User: The target is a lipoyl-binding domain-containing protein from Acidobacteriota.

Target sequence: MRVPKSGGIPTTKVRVVRWFKKEGSKVKQGEPVVELETDKVNYELDSPAAGVLLKIVAAVDAQVPVGDPLGCIGQPGETLPEF

Starting antibody Fv, numbered sequentially along each chain: VH: QVQLVQSGAEVKKPGSSVKVSCKASGGDVDLLEISWVRQAPGQGLEWMGWILNIFGITNYAQKFQGRVIITADESSNTAYMELNSLKSEDTAVYYCAKRGTKRTSRGSLRPSNFLDIWGQGTMVTVSS VL: DIVLTQTPLSLPVSLGDQASISCRSSQSLLDSDGDNALHWYLQKPGQSPKLLIYKASNRFSGVPDRFSGSGSGTDFTLKISRVEAEDLGVYFCSQAVNTPNSTFGAGTKLELK

In silico complex, binder last:
């Protein structure tokens, strides 16, 4: 999953405030997985799919450009894409 | 309060396309998630797809995948639904509806899973 | 896919009657927060749908207390304690446990005998 573009005043980066799930955890589609800080308000981003949080790419406090990857959700044993 | 105002009724020929607008105003419009739902005459409600306006993230019902395009213009707080390759069975009232949000105890926005505000609907008639 | 089955599809009443509408789901509607992702909408004649009850039992703002929702998991009920003329219309249940995807029941038409 990737950092979405923020609305209102354009932002180039978001900060990862916290992850609600650990690597290896099962997630449901629509379940909150990460909290992001924008220049207006913090936003809880939902999982786009059911599966397993295979990898956390952006650690807590990371500054992540909009569009860059935050983490990977897939099936157990699935090959991770390059970052 | 947020209000959703849709574009006016349209009459279309089979094989053409329609683009319906949904403008949000009032209230806190910054983090709008808009669903599109249609209702054929005398029938129930059918979810078509969704957009998170400010991020442009979309999801479509499988029935409409490949025919529907949902977009947003964040600067005008307007969402659009375009339905291509129209058939007579696409004759329906098309609604936009806002996904509810709430603030958490930490002040973050968290989306709800219900539609709290609906537009007035746009009748689209497909006839030869 | 989650299927919602509403019963009855048509409910003739007299004003002042109690009305009860059932919505049954093919799968549990408990979401990640432990809430039932089952909602009720009323569509009055010639109008757009309006939210009535959210998360099975919570009345939306401005909804009279004669409306109540109950149930959990797969079986849900909407009750109207005393039907008024303004309550006539079509009632839809809806689920969005796997948001953003939503489905609706077929609707129950509440109408005068």

Advisor: All structures and binding outcomes here are computed, not measured.

User: What does heavy p.Arg106Thr + p.Leu109Gln do? Arg106 salt-bridges target Glu35 and lies against target Arg18; Leu109 packs on target Val41 and pairs backbones with Asn42 and Glu44.

Advisor: This mutant ranks worse than the start, which remains the reference. Gln109 keeps the backbone pairing but trades target Val41 for Tyr43, while Thr106 only grazes Glu35. Losing either the salt bridge or leucine's hydrophobic packing could be responsible.

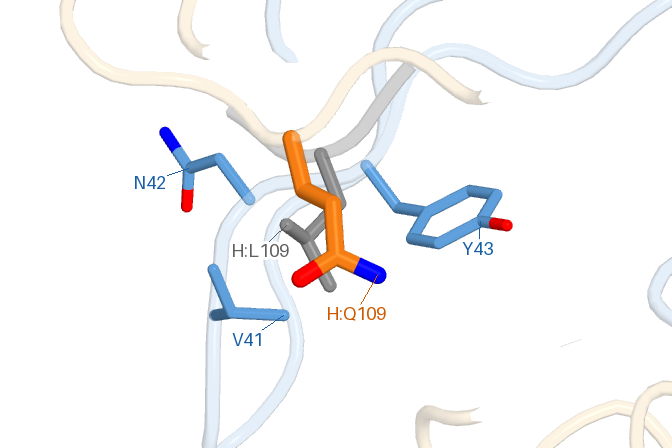
Heavy p.Leu109Gln beside target Val41, Asn42 and Tyr43, with old side chains gray, new ones orange and target residues blue. Each close-up shows one of several predicted models, with close polar atoms joined by dashes; a bond that most other predictions lack is treated as absent in the text.

User: And heavy p.Arg103Tyr + p.Ser108His? Arg103 brushes target Val41; Ser108 hydrogen-bonds to target Glu35 and rests on Asn42.

Advisor: It is predicted to bind far worse. No reliable pose emerges, so it is only a guess that histidine fits poorly in serine's place.

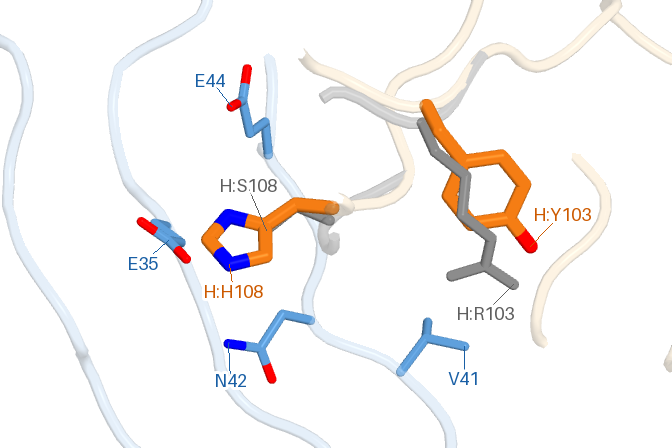
Heavy p.Arg103Tyr + p.Ser108His with target Glu35, Val41, Asn42 and Glu44.

User: What about heavy p.Arg110Pro + light p.Ser32Asn? Arg110 lies on target Pro32 and salt-bridges Glu44; Ser32 contacts target Glu31.

Advisor: The pair is predicted to be strongly deleterious, and its placement is uncertain. Proline removes a positive charge facing acidic target residues and restricts the backbone, either of which might hurt.

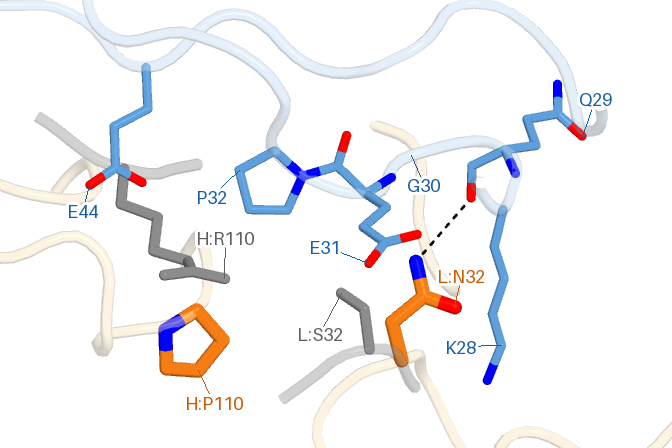
Heavy p.Arg110Pro + light p.Ser32Asn with target Glu31, Pro32 and Glu44.

User: Consider heavy p.Ile54Val + p.Arg103Gly. Ile54 has no consistent target contact, and Arg103 just reaches target Val41.

Advisor: It ranks worse, without a dependable pose. Such sparse original contacts do not explain the drop.

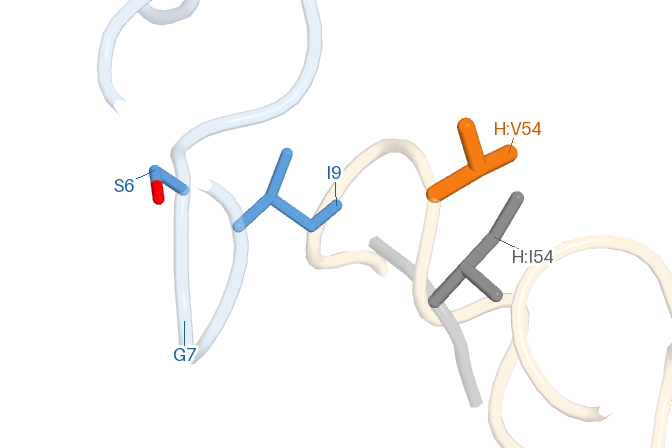
Heavy p.Ile54Val near target Ser6, Gly7 and Ile9.

User: How does heavy p.Leu31Ile + light p.Thr99Ser fare? Leu31 sits against target Val41 and Tyr43; Thr99 has a backbone hydrogen bond to target Gln29.

Advisor: It is predicted to bind better and becomes the reference. Ile31 keeps both contacts, Ser99 skims target Gln29 and Gly30, and heavy Glu74 gains a salt bridge to target Lys40. Isoleucine may fit the hydrophobic patch more snugly, but neither replacement can be credited alone.

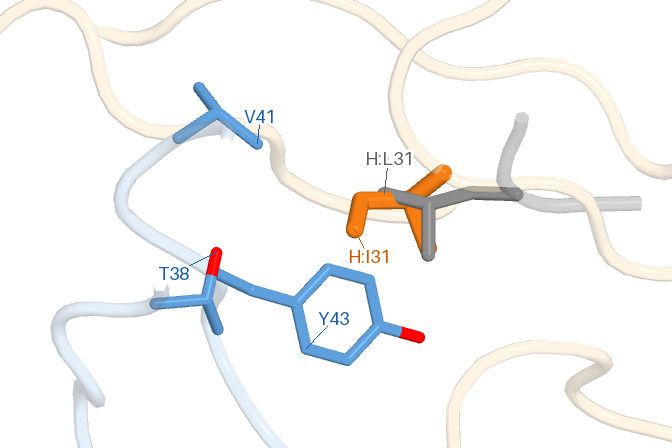
Heavy p.Leu31Ile with target Thr38, Val41 and Tyr43.

User: What of light p.Pro100Gln + p.Asn101Thr? Pro100 grazes target Gln29, and Asn101 hydrogen-bonds to it.

Advisor: The pair is predicted to be neutral, so the reference stands. Gln100 packs against target Gln29 and Pro48, while Thr101 loses contact. Heavy Thr104 gains a hydrogen bond to target Glu44 as heavy Arg99 and Ser108 lose polar links, so gains and losses may cancel.

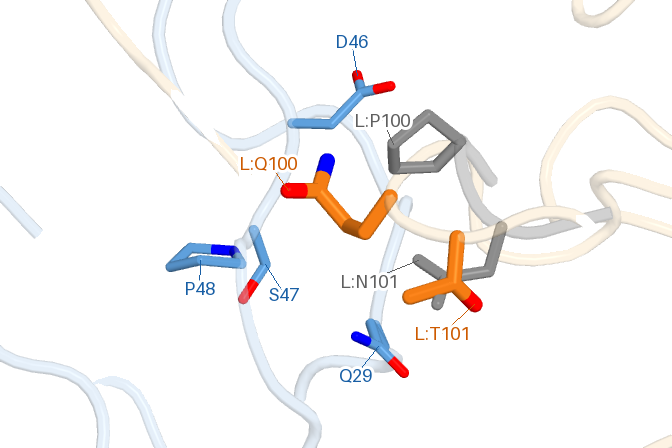
Light p.Pro100Gln + p.Asn101Thr with target Gln29 and Pro48.

User: And heavy p.Phe114Tyr + light p.Pro100Gln? Phe114 makes no lasting target contact; Pro100 again just brushes target Gln29.

Advisor: This combination ranks worse. Tyr114 stays off the target, and Gln100 meets target Gly30 and hydrogen-bonds to the Ser47 backbone. Light Asn98 and Asn101 both lose their bonds to target Gln29, a plausible cost.

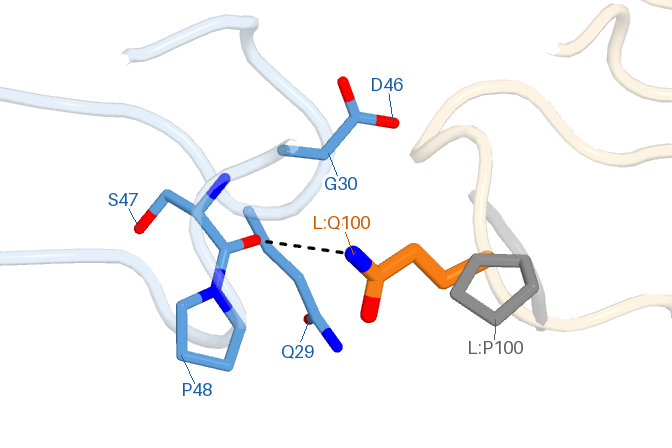
Light p.Pro100Gln with target Gln29, Gly30 and Ser47.

User: Suppose it is light p.Pro100Gln + p.Ser102Thr, where Pro100 skims target Gln29 and Ser102 lacks a regular contact?

Advisor: That is predicted to be harmful. Gln100 rests on target Gln29, and Thr102 adds no contact. Heavy Glu33 loses its hydrogen bond to target Tyr43 and heavy Arg99 its salt bridge to Asp46, suggesting a subtly shifted fit.

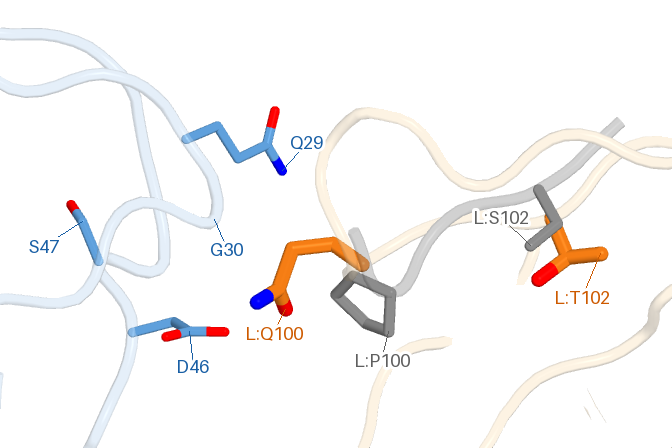
Light p.Pro100Gln + p.Ser102Thr with target Gln29, Gly30, Asp46 and Ser47.

User: What happens with heavy p.Ile31Lys + light p.Ser32Lys? Ile31 covers target Val41 and Tyr43; Ser32 touches target Glu31.

Advisor: The mutant is predicted to bind much worse. Light Lys32 still touches target Glu31, but heavy Lys31 leaves the hydrophobic patch for target Lys40. Lost packing and neighboring positive charges are likely causes.

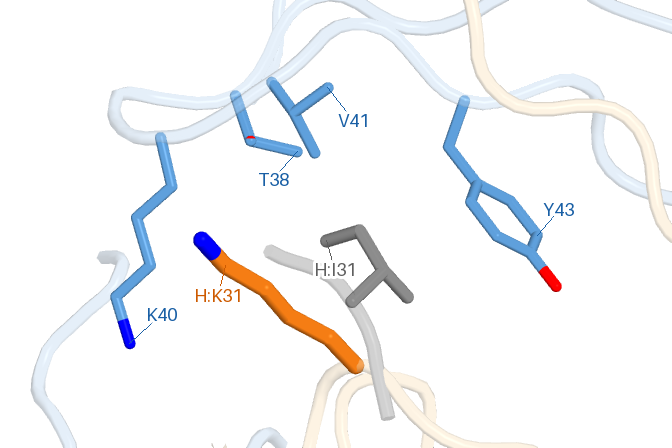
Heavy p.Ile31Lys with target Lys40, Val41 and Tyr43.

User: How about heavy p.Phe55Leu + light p.Ser99Ala? In the reference, Phe55 lies on target Pro4 and Val14, and Ser99 lightly touches target Gln29 and Gly30.

Advisor: These are predicted to be harmless, though not an improvement, and are not kept. Leu55 only grazes target Leu36 and Val66, Ala99 sits much like serine, and heavy Arg106 loses its bridge to target Glu35. Neither the ring nor the hydroxyl appears essential.

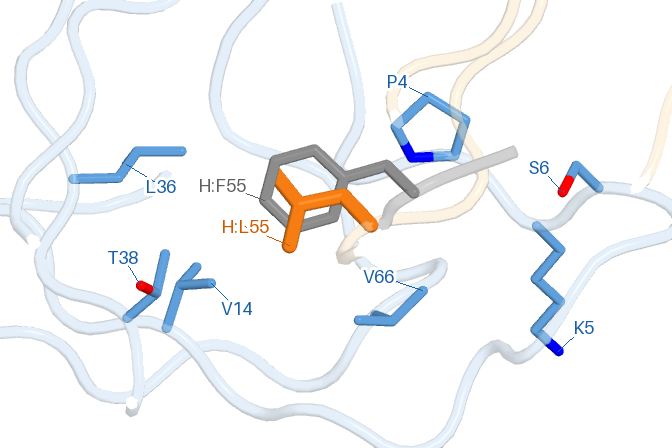
Heavy p.Phe55Leu with target Pro4, Val14, Leu36 and Val66.

User: And heavy p.Phe55Trp + p.Asn59His? Phe55 has those Pro4 and Val14 contacts on the target, while Asn59 barely reaches target Gln29.

Advisor: It ranks below the reference. Trp55 spreads over target Pro4, Lys5, Ser6 and Tyr43, and His59 brushes Gln29 and Pro48. Light Asn98 loses its backbone bond to target Gln29, so the added bulk may displace the binder.

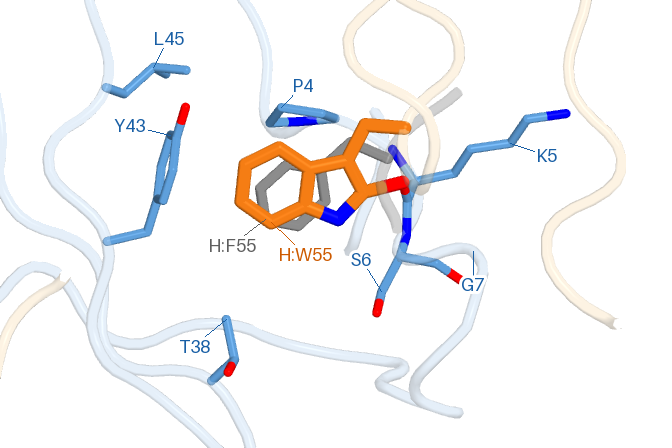
Heavy p.Phe55Trp with target Pro4, Lys5, Ser6 and Tyr43.

User: What does heavy p.Glu33Pro + p.Arg110Gly do? Glu33 hydrogen-bonds to target Tyr43; Arg110 packs on target Pro32 and pairs with Glu44.

Advisor: It is predicted to be very harmful. Pro33 and Gly110 hardly touch target Tyr43 and Glu44, respectively, and heavy Ile31 slips off Val41 and Tyr43. Removing both polar anchors probably loosens the interface.

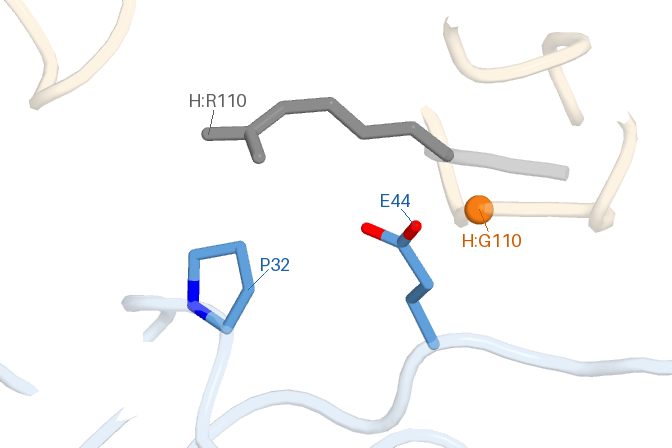
Heavy p.Arg110Gly with target Pro32 and Glu44.

User: What about heavy p.Ser108Tyr + light p.Ser32Tyr? Ser108 bonds to target Glu35 and touches Asn42; Ser32 lies against target Glu31.

Advisor: Predicted binding is worse. Tyr108 contacts target Val17, Glu35, Asn42 and Tyr43, and light Tyr32 covers Glu31 and Pro32. The extra packing apparently cannot offset losing serine's hydrogen bond and heavy Arg106's salt bridge to target Glu44.

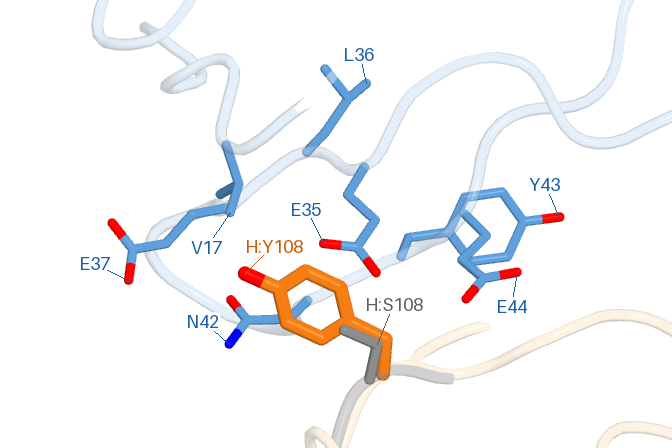
Heavy p.Ser108Tyr with target Val17, Glu35, Asn42 and Tyr43.

User: Consider heavy p.Leu52Gln + light p.Asn101Gly. Leu52 rests on target Tyr43, and Asn101 hydrogen-bonds to target Gln29.

Advisor: This is predicted to be deleterious. Gln52 scarcely meets the tyrosine, and Gly101 loses contact. Since the Asn101 bond also disappears in a neutral mutant, weaker packing on the ring is the likelier cause.

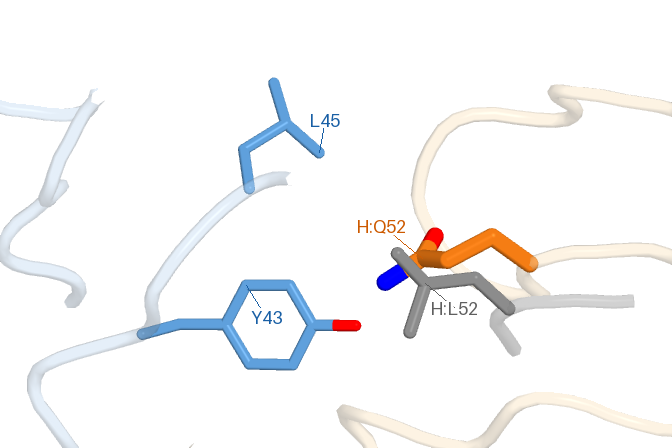
Heavy p.Leu52Gln with target Tyr43 and Leu45.

User: And heavy p.Thr104Pro + p.Ser108Gly? Thr104 grazes target Glu44; Ser108 has its bond to target Glu35 and contact with Asn42.

Advisor: It ranks far worse, with no trustworthy pose. Both hydroxyls vanish, and proline and glycine may reshape heavy CDR3.

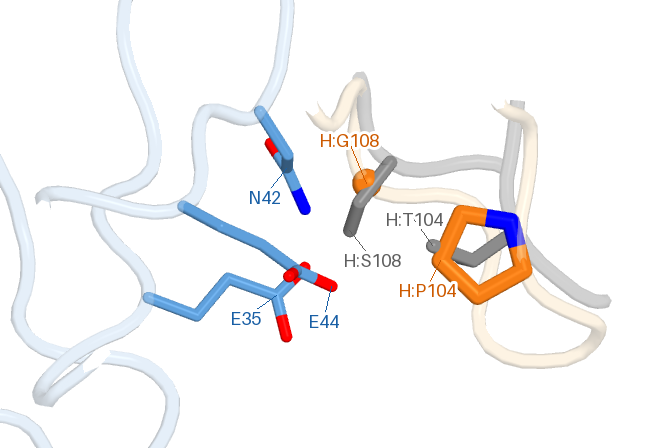
Heavy p.Thr104Pro + p.Ser108Gly with target Glu35, Asn42 and Glu44.

User: How does heavy p.Val29Ser + p.Pro111Ala fare? Val29 has no stable target contact, and Pro111 packs against target Tyr43.

Advisor: The pair is predicted to be beneficial and becomes the reference. Ser29 brushes target Val41, and Ala111 skims Tyr43 and Asp46. Heavy Asp30 salt-bridges target Lys40 in place of heavy Glu74, heavy Ile57 moves from target Pro4 to Pro48, and heavy Asn59 bonds to the Pro48 backbone, while heavy Arg99 loses target Asp46. The loops may settle more favorably, though the contributions cannot be separated.

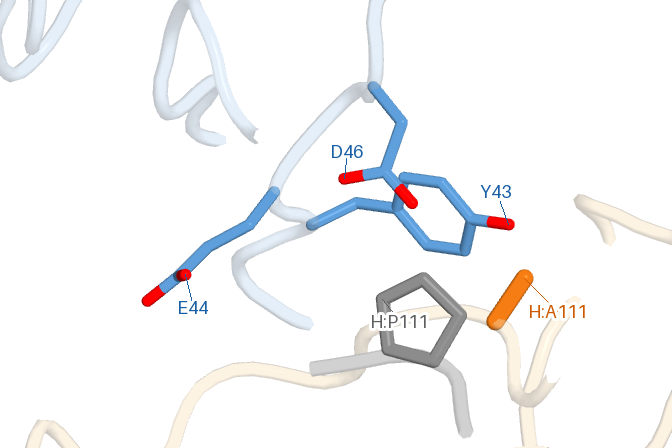
Heavy p.Pro111Ala with target Tyr43, Glu44 and Asp46.

User: Which design is best overall?

Advisor: The one carrying heavy p.Val29Ser + p.Leu31Ile + p.Pro111Ala and light p.Thr99Ser. It ranks far better than the start, with moderate confidence in its modelled interface.

Final sequence: VH: QVQLVQSGAEVKKPGSSVKVSCKASGGDSDILEISWVRQAPGQGLEWMGWILNIFGITNYAQKFQGRVIITADESSNTAYMELNSLKSEDTAVYYCAKRGTKRTSRGSLRASNFLDIWGQGTMVTVSS VL: DIVLTQTPLSLPVSLGDQASISCRSSQSLLDSDGDNALHWYLQKPGQSPKLLIYKASNRFSGVPDRFSGSGSGTDFTLKISRVEAEDLGVYFCSQAVNSPNSTFGAGTKLELK

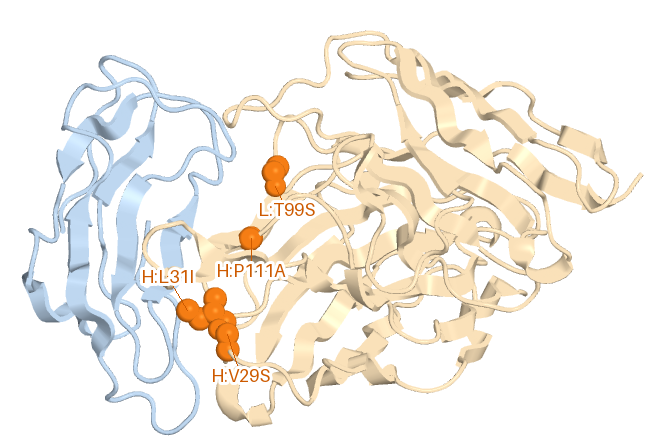
The final complex, with the target pale blue, the binder pale orange and side chains differing from the start as orange spheres.

User: What does this target want from a binder?

Advisor: The predictions favor heavy CDR3 lying along the target strand from Val41 to Asp46, with heavy Leu109 pairing backbones and supplying hydrophobic packing. Nearby, they favor a small hydrogen-bonding heavy Ser108 for target Glu35, and arginines at heavy 106 and 110 for the acidic Glu35, Glu44 and Asp46.

Target Tyr43 suits aliphatic residues at heavy 31 and 52 and a hydrogen bond from heavy Glu33. Target Lys40 suits an acidic partner such as heavy Asp30. At the edge, heavy Trp50 and Ile57 cover target Pro48, while light residues 98, 99 and 101 hydrogen-bond to target Gln29 and Gly30.

The predictions disfavor lysine at heavy 31, glutamine at heavy 52 or 109, bulky rings or glycine at heavy 108, and proline or glycine at heavy 110. Because every mutant pairs two replacements, these preferences remain inferences.